The surface that this minibinder covers on its target, an Immunity protein 30 domain-containing protein from Rhodanobacteraceae, has three main parts. One offers a tyrosine flanked by a histidine and a glutamate, another is a short loop, and the third is a helix bearing a phenylalanine and a tryptophan.

Target sequence: MGESGDLVNSWDRVKVVEKVTAAADELGASNPQQQRQLIFGCVNAPEREVYFGLMSFFYDSSLQENHYERQKLAATILLSVAPSSPLSLDASVYASAQHWNLSVSELPSYWCKIFGREEVVAFLSELIDSCSEAKLKQSVETMLFWAQRHE

Starting binder, 72 residues: SKEKERELKKIIKKMRKIIKGYPDKAKKILDKFDKGEASDTQLLDVIQENLKIKDLREFFMYFHEYREVLHA

Predicted starting complex, target first:
Amino acid sequence: MGESGDLVNSWDRVKVVEKVTAAADELGASNPQQQRQLIFGCVNAPEREVYFGLMSFFYDSSLQENHYERQKLAATILLSVAPSSPLSLDASVYASAQHWNLSVSELPSYWCKIFGREEVVAFLSELIDSCSEAKLKQSVETMLFWAQRHE
Amino acid sequence: SKEKERELKKIIKKMRKIIKGYPDKAKKILDKFDKGEASDTQLLDVIQENLKIKDLREFFMYFHEYREVLHA
Repeated sequence: MGESGDLVNSWDRVKVVEKVTAAADELGASNPQQQRQLIFGCVNAPEREVYFGLMSFFYDSSLQENHYERQKLAATILLSVAPSSPLSLDASVYASAQHWNLSVSELPSYWCKIFGREEVVAFLSELIDSCSEAKLKQSVETMLFWAQRHE
Repeated sequence: SKEKERELKKIIKKMRKIIKGYPDKAKKILDKFDKGEASDTQLLDVIQENLKIKDLREFFMYFHEYREVLHA
């Protein structure tokens, strides 16, 4: 019994959701030790599972309890791990617009990192011109604000 | 620390100034937040529902500063 190597127990998306939820609800989004542990777990997990686990905090209506801390932590990890996005920018914006907390700038920053800042700004600018739904427009205007401040 | 607490109060004062012309529920939720009686989610839900986009942008800048000081 020399070691507890458990490489086959890498996280799936359900585990990602469980771990992020527990950390956000107990300690909030800003605990550095929890952030490091979650980042380590996500780096060692399949990239697609990490993406969908973390993004579910923006897509899934059932995960919106304590949504600032949960979304802030999820997006902080997303920005740090930077998994490739299986969804287009278009699909990602529409999927997140309803539930995204407008103060969580890390989500637009993640998109800037993955898709390029100029691409994100151009897409959001054009979408604003065609939006008629008030909630979508508010979300897109705020995403654009953060994307323009991304460095 | 006392310096951290003073800085947090200065940031709260700036946020109060932004919401001054808005419905009383914005003032009430910020006061609860300042007292530790409301969560970040509760505060931001009320703020997002009530403020115009220009003032939201400024409020979020101070809210981010508040969070940075709080967790420094």

All structures and outcomes here come from computation, and none reflects a measured affinity.

The starting binder used its third helix mainly against target His67 and Tyr68. Its fourth helix also reached Tyr68 and lay across target Leu102, Ser103, Phe145 and Trp146. Each variant was made from, and compared with, the best design so far, called the template.

The D40N mutation, in the binder's third helix, was predicted to stabilize the complex greatly. Asp40 had rested against target Tyr68 with its negative charge close to that of target Glu69. Asparagine kept the tyrosine contact and hydrogen-bonded to the glutamate. Trading repulsion for a hydrogen bond probably outweighed the loss of a salt bridge between binder Arg67 and Glu69. Binder Leu44 also gained contact with target Ser103, and this variant became the template.

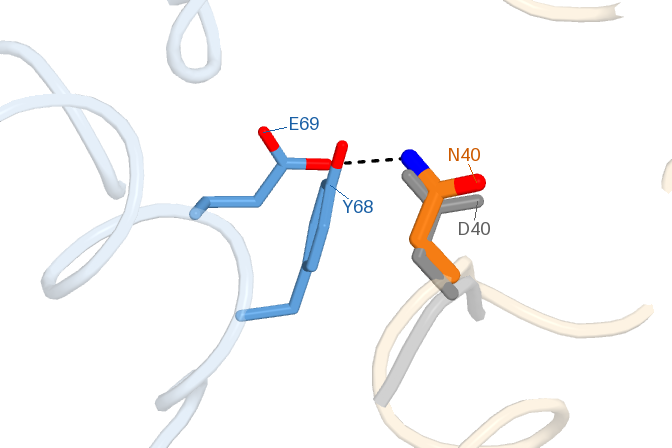
D40N beside target Tyr68 and Glu69, with the old side chain in gray, the new one in orange and target residues in blue. Only one of the repeated predictions is pictured each time, with dashes for its possible hydrogen bonds; the text counts only contacts that most of the models share.

In the fourth helix, M61L was predicted to stabilize the complex. Leucine met the same target residues as methionine (Phe145, Trp146 and Arg149), while binder Phe60 picked up target Thr142. Being less flexible, leucine may cover this largely aromatic patch at a smaller cost in lost motion. It joined Asn40 in the template.

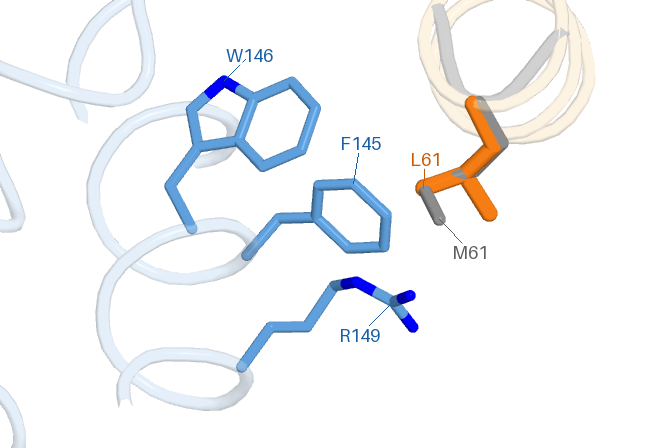
M61L with target Phe145, Trp146 and Arg149.

L44M, in the third helix, destabilized the modelled complex. Leucine had sat against target Tyr68 and Ser103, whereas methionine only grazed them and nearby Asn101. Binder Gln48 gained a hydrogen bond to Asn101, but binder His64 lost its hold on the Ser103 backbone and target Trp146. The unbranched chain seems to have filled this space less well.

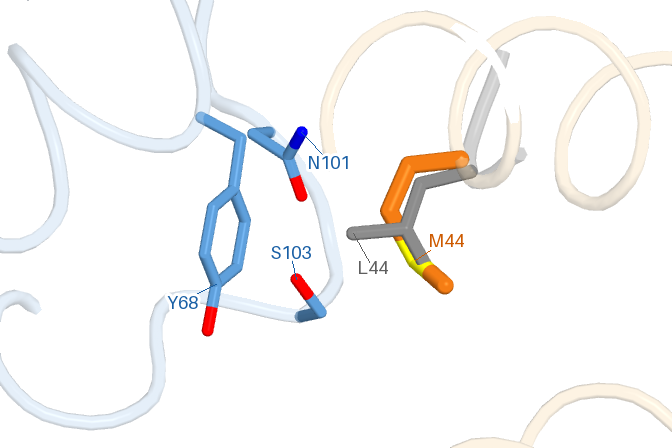
L44M near target Tyr68, Asn101 and Ser103.

A large destabilization was predicted for F63V, in the fourth helix. Phenylalanine had lain against target Tyr68, which the much shorter valine scarcely reached. The hydrogen bond from binder Asn40 to target Glu69 disappeared too, as did the contact of binder Leu44 with target Ser103, suggesting that the ring helped seat its neighbors.

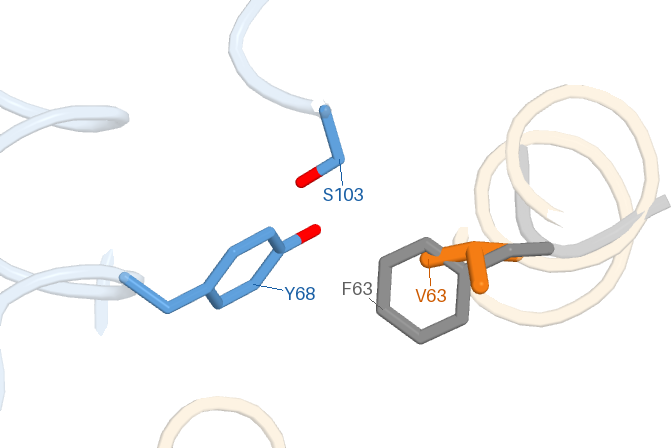
F63V with target Tyr68 and Ser103.

T41Q, in the third helix, was predicted to destabilize the complex strongly. Threonine had touched target His67 and hydrogen-bonded to the backbone of Tyr68. Glutamine bonded to the target backbone at Asn66, His67 and Tyr68, so the contacts alone do not explain the result. Pinning a long, flexible side chain in place may have been costly.

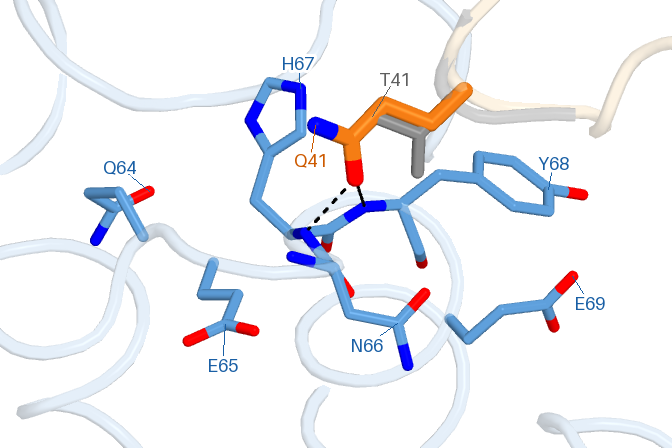
T41Q along the target stretch from Gln64 to Glu69.

With L44F, the computed complex was much less stable. Phenylalanine touched target Tyr68 and Ser103 just as leucine had, but binder Phe60 lost target Thr142. Taken with the methionine result, this suggests a site that suits leucine's shape, where being hydrophobic is not enough.

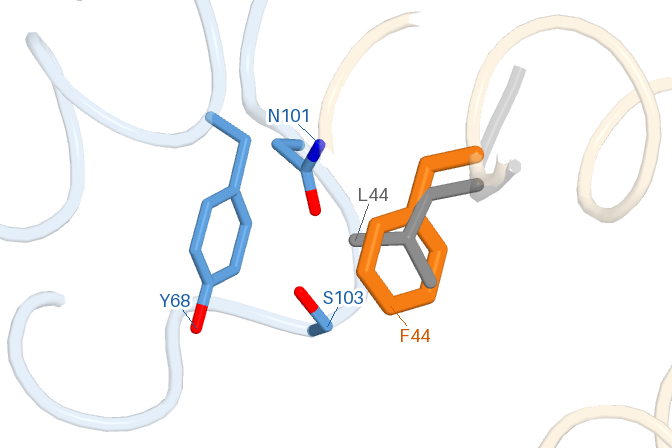
L44F near target Tyr68, Asn101 and Ser103.

The N40Y variant was predicted to destabilize the complex. The new ring lay against target Tyr68 and Glu69 but did not reproduce asparagine's hydrogen bond to the glutamate. Binder Arg67 also ended up near the positive charge of target Lys72, and either change could have contributed.

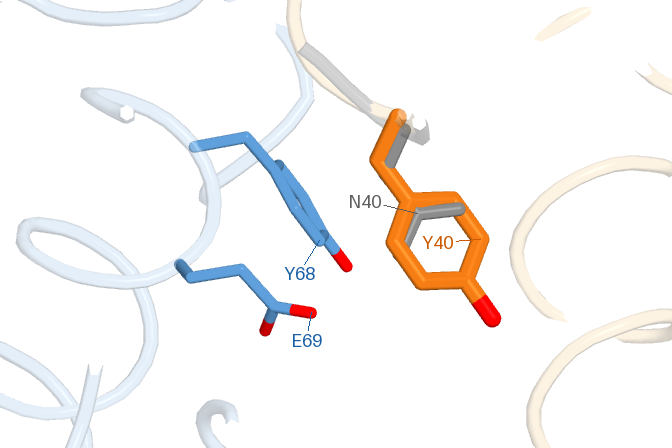
N40Y beside target Tyr68 and Glu69.

F60I, in the fourth helix, sharply destabilized the predicted complex. Phenylalanine had spanned the target's loop and helix, touching Leu102, Ser103, Thr142 and Trp146. Isoleucine kept all but Thr142, while Ser103 lost binder Leu44 and gained binder Phe63. A broad, flat ring probably bridges these surfaces more fully than a smaller branched chain.

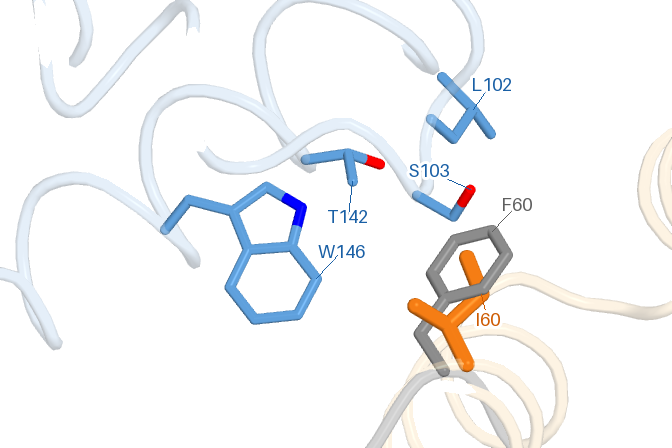
F60I among target Leu102, Ser103, Thr142 and Trp146.

For T41N, the prediction was a strong destabilization. Asparagine retained threonine's hydrogen bond to the target Tyr68 backbone and added others to Asn66 and the His67 backbone. Farther away, however, the backbone of binder Gln48 lost its bond to target Gln138, and binder Phe60 left target Thr142. As with glutamine, extra hydrogen bonds did not pay, perhaps because an amide is awkward to fit so close to the target's main chain.

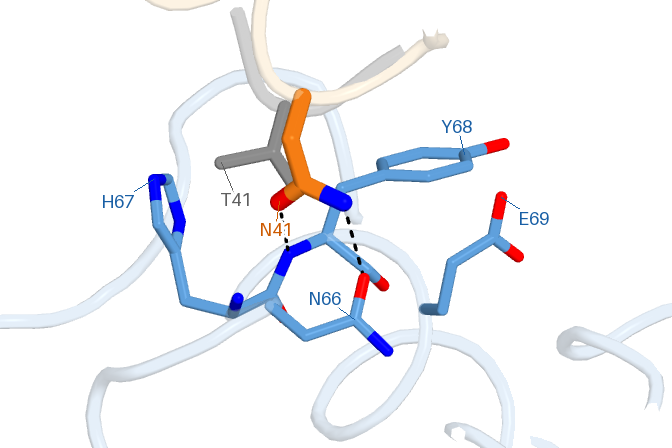
T41N with target Asn66, His67, Tyr68 and Glu69.

N40M was predicted to destabilize the complex. Methionine preserved the contact with target Tyr68, but its side chain has no hydrogen bond donor to offer Glu69. Binder Arg67 again sat near target Lys72, and binder Phe60 lost target Thr142.

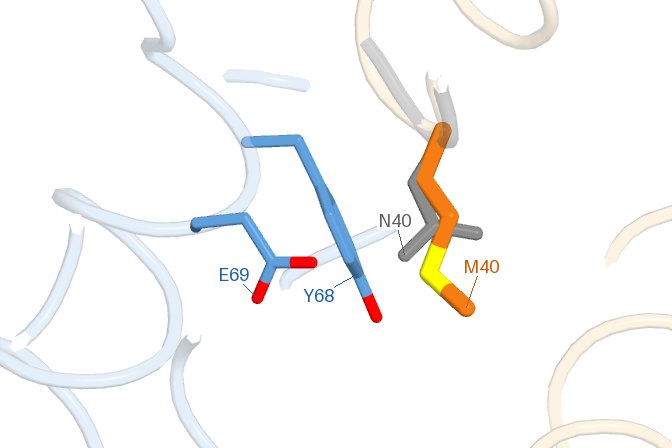
N40M beside target Tyr68 and Glu69.

At the same position, N40W destabilized the modelled complex by a wide margin. Tryptophan touched target Tyr68 and gave up the Glu69 bond, with binder Arg67 once more near target Lys72. These changes resemble those seen with tyrosine and do not account for the larger penalty, though sheer bulk may.

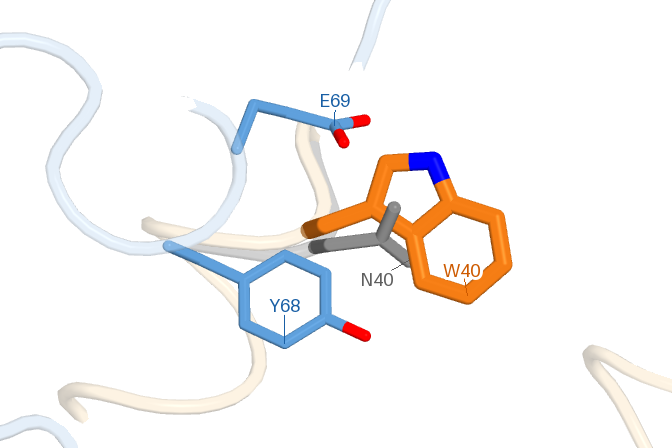
N40W beside target Tyr68 and Glu69.

N40R was predicted to destabilize the complex greatly. Arginine stayed against target Tyr68 and replaced the hydrogen bond to Glu69 with a salt bridge, while binder His71 gained a hydrogen bond to target Ser30. Those contacts look favorable. Arginine's length, along with repulsion between binder Arg67 and target Lys72, may have cost more than the charge pairing returned.

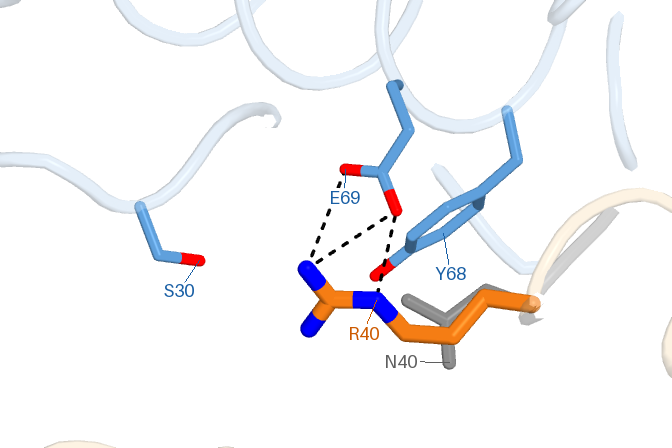
N40R with target Ser30, Tyr68 and Glu69.

Q48V, in the third helix, left predicted stability about the same. Valine still touched target Leu102, although the backbone hydrogen bond to target Gln138 was lost, as was the contact between binder Phe60 and target Thr142. Neither appears essential. The template kept glutamine.

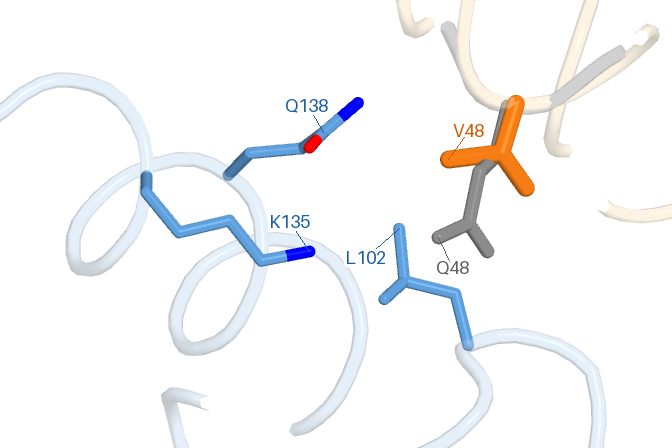
Q48V near target Leu102, Lys135 and Gln138.

The T41V mutation was predicted to destabilize the complex severely. The binder could not be placed reliably on the target, so there were no new contacts to interpret. Valine is about the size of threonine but has a methyl in place of the hydroxyl, which points to the hydrogen bond with the target Tyr68 backbone as the likely missing piece.

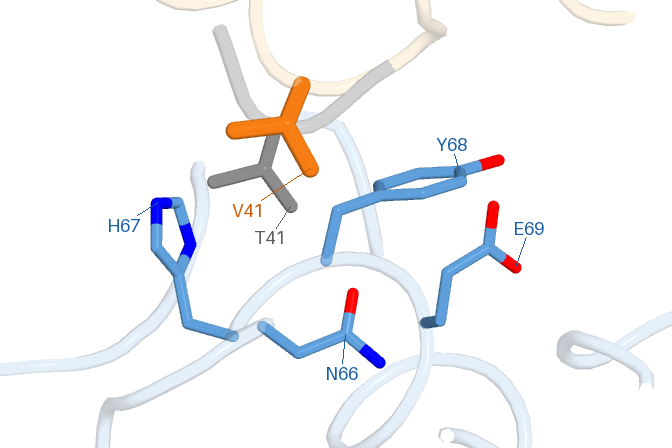
T41V with target Asn66, His67, Tyr68 and Glu69.

R57H, in the fourth helix, was predicted to stabilize the complex. Arginine had simply leaned on target Phe145. Histidine kept that contact, settled against target Thr142 and hydrogen-bonded to it, while binder Ile53 gained contact with target Glu141. A compact polar ring seems well suited to a spot where an aromatic side chain adjoins a hydroxyl. His57 was carried forward in the template.

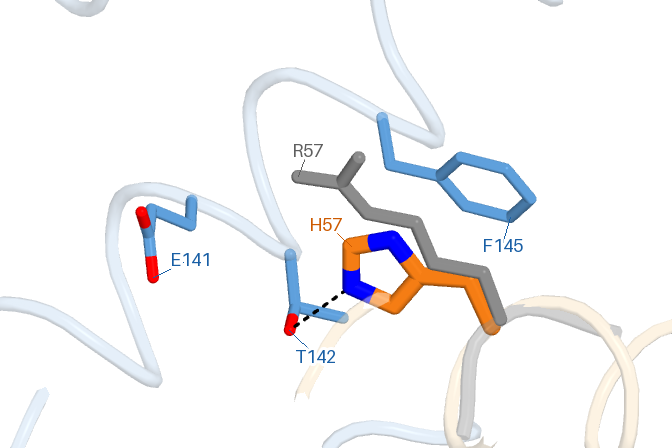
R57H with target Glu141, Thr142 and Phe145.

Next door, L56I made no real difference to computed stability and was not kept. Leucine had only brushed target Leu102 and Gln138, and isoleucine brushed Gln138 alone, as might be expected of a peripheral position. Binder Phe60 lost target Thr142, and binder Arg67 its hydrogen bond to target Tyr68, without evident cost.

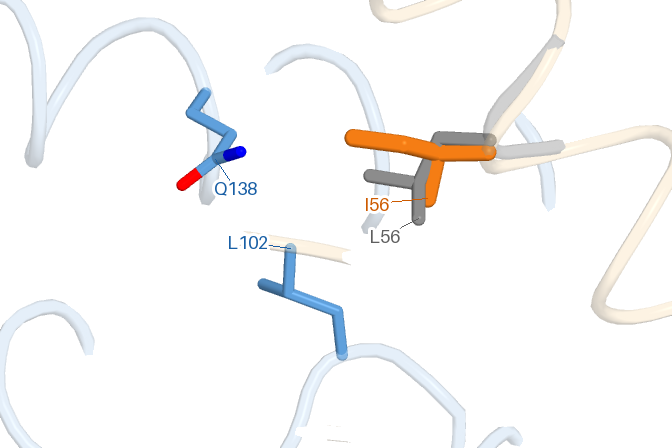
L56I near target Leu102 and Gln138.

L61V was predicted neither to stabilize nor to destabilize the complex appreciably. Valine held on to target Phe145 but no longer reached Trp146 or Arg149, so those contacts appear dispensable here. Since methionine had reached all three and fared worse than leucine, compactness may count for more than reach. Leucine stayed in the template.

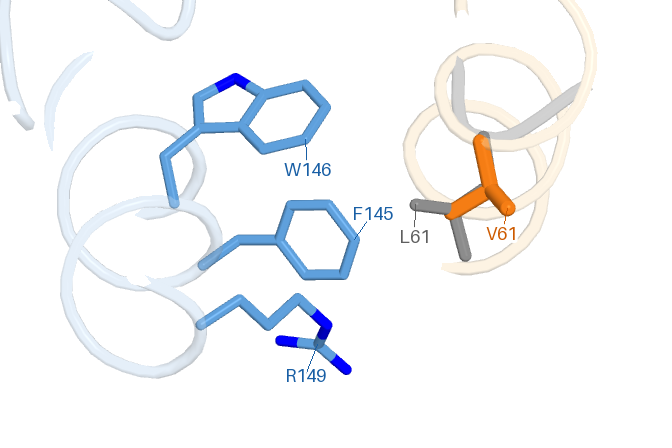
L61V with target Phe145, Trp146 and Arg149.

With T41S, predicted stability was essentially unchanged, and the template retained threonine. Serine lost threonine's contact with target Asn66, but still touched His67 and bonded to the backbones of both His67 and Tyr68. Set beside glutamine, asparagine and valine, it suggests that this position needs a hydroxyl on a short side chain, with the methyl optional.

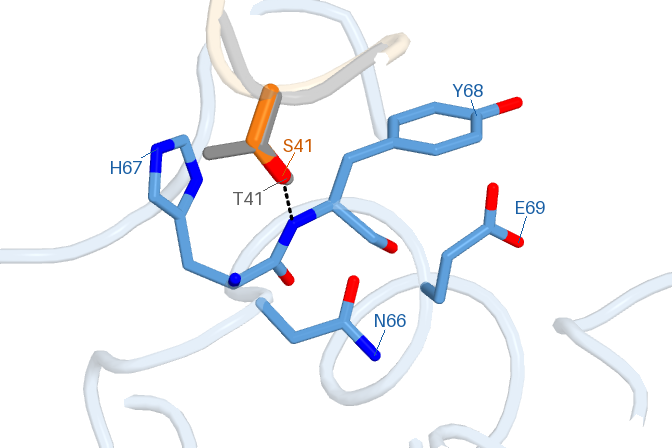
T41S with target Asn66, His67, Tyr68 and Glu69.

The best design overall combined D40N, M61L and R57H. It was predicted to form a far more stable complex than the starting binder, and its interface was modelled with confidence.

Final sequence: SKEKERELKKIIKKMRKIIKGYPDKAKKILDKFDKGEASNTQLLDVIQENLKIKDLHEFFLYFHEYREVLHA

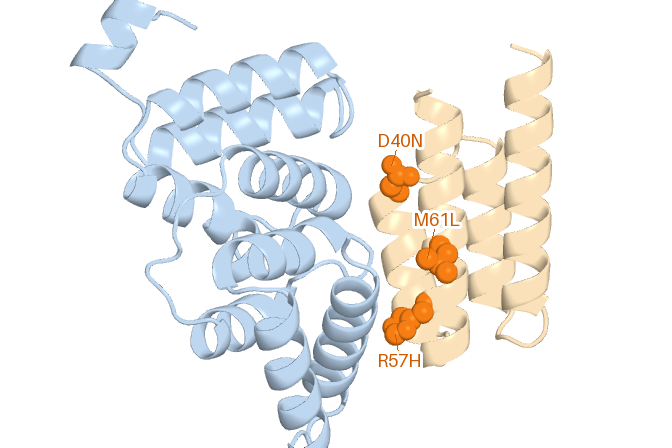
The whole final complex, with the target in pale blue, the binder in pale orange and the side chains changed by D40N, R57H and M61L as orange spheres.

Around target Tyr68, the predictions favor a closely fitted set of binder side chains: a small neutral amide at position 40 to bond with target Glu69, threonine or serine at 41 to meet the target backbone, leucine at 44 and phenylalanine at 63. Toward the target's loop and aromatic helix, they favor phenylalanine at 60 to span the two, histidine at 57 to pair with target Thr142 and Phe145, and leucine or valine at 61. Binder positions 48 and 56 each tolerated the one substitution tried.

The same predictions argue against a charge of either sign or a large side chain at 40, an amide or valine at 41, methionine or phenylalanine at 44, and smaller aliphatic replacements for the rings at 60 and 63. On this surface, they favor side chains of fitting size and chemistry over those that merely add contacts.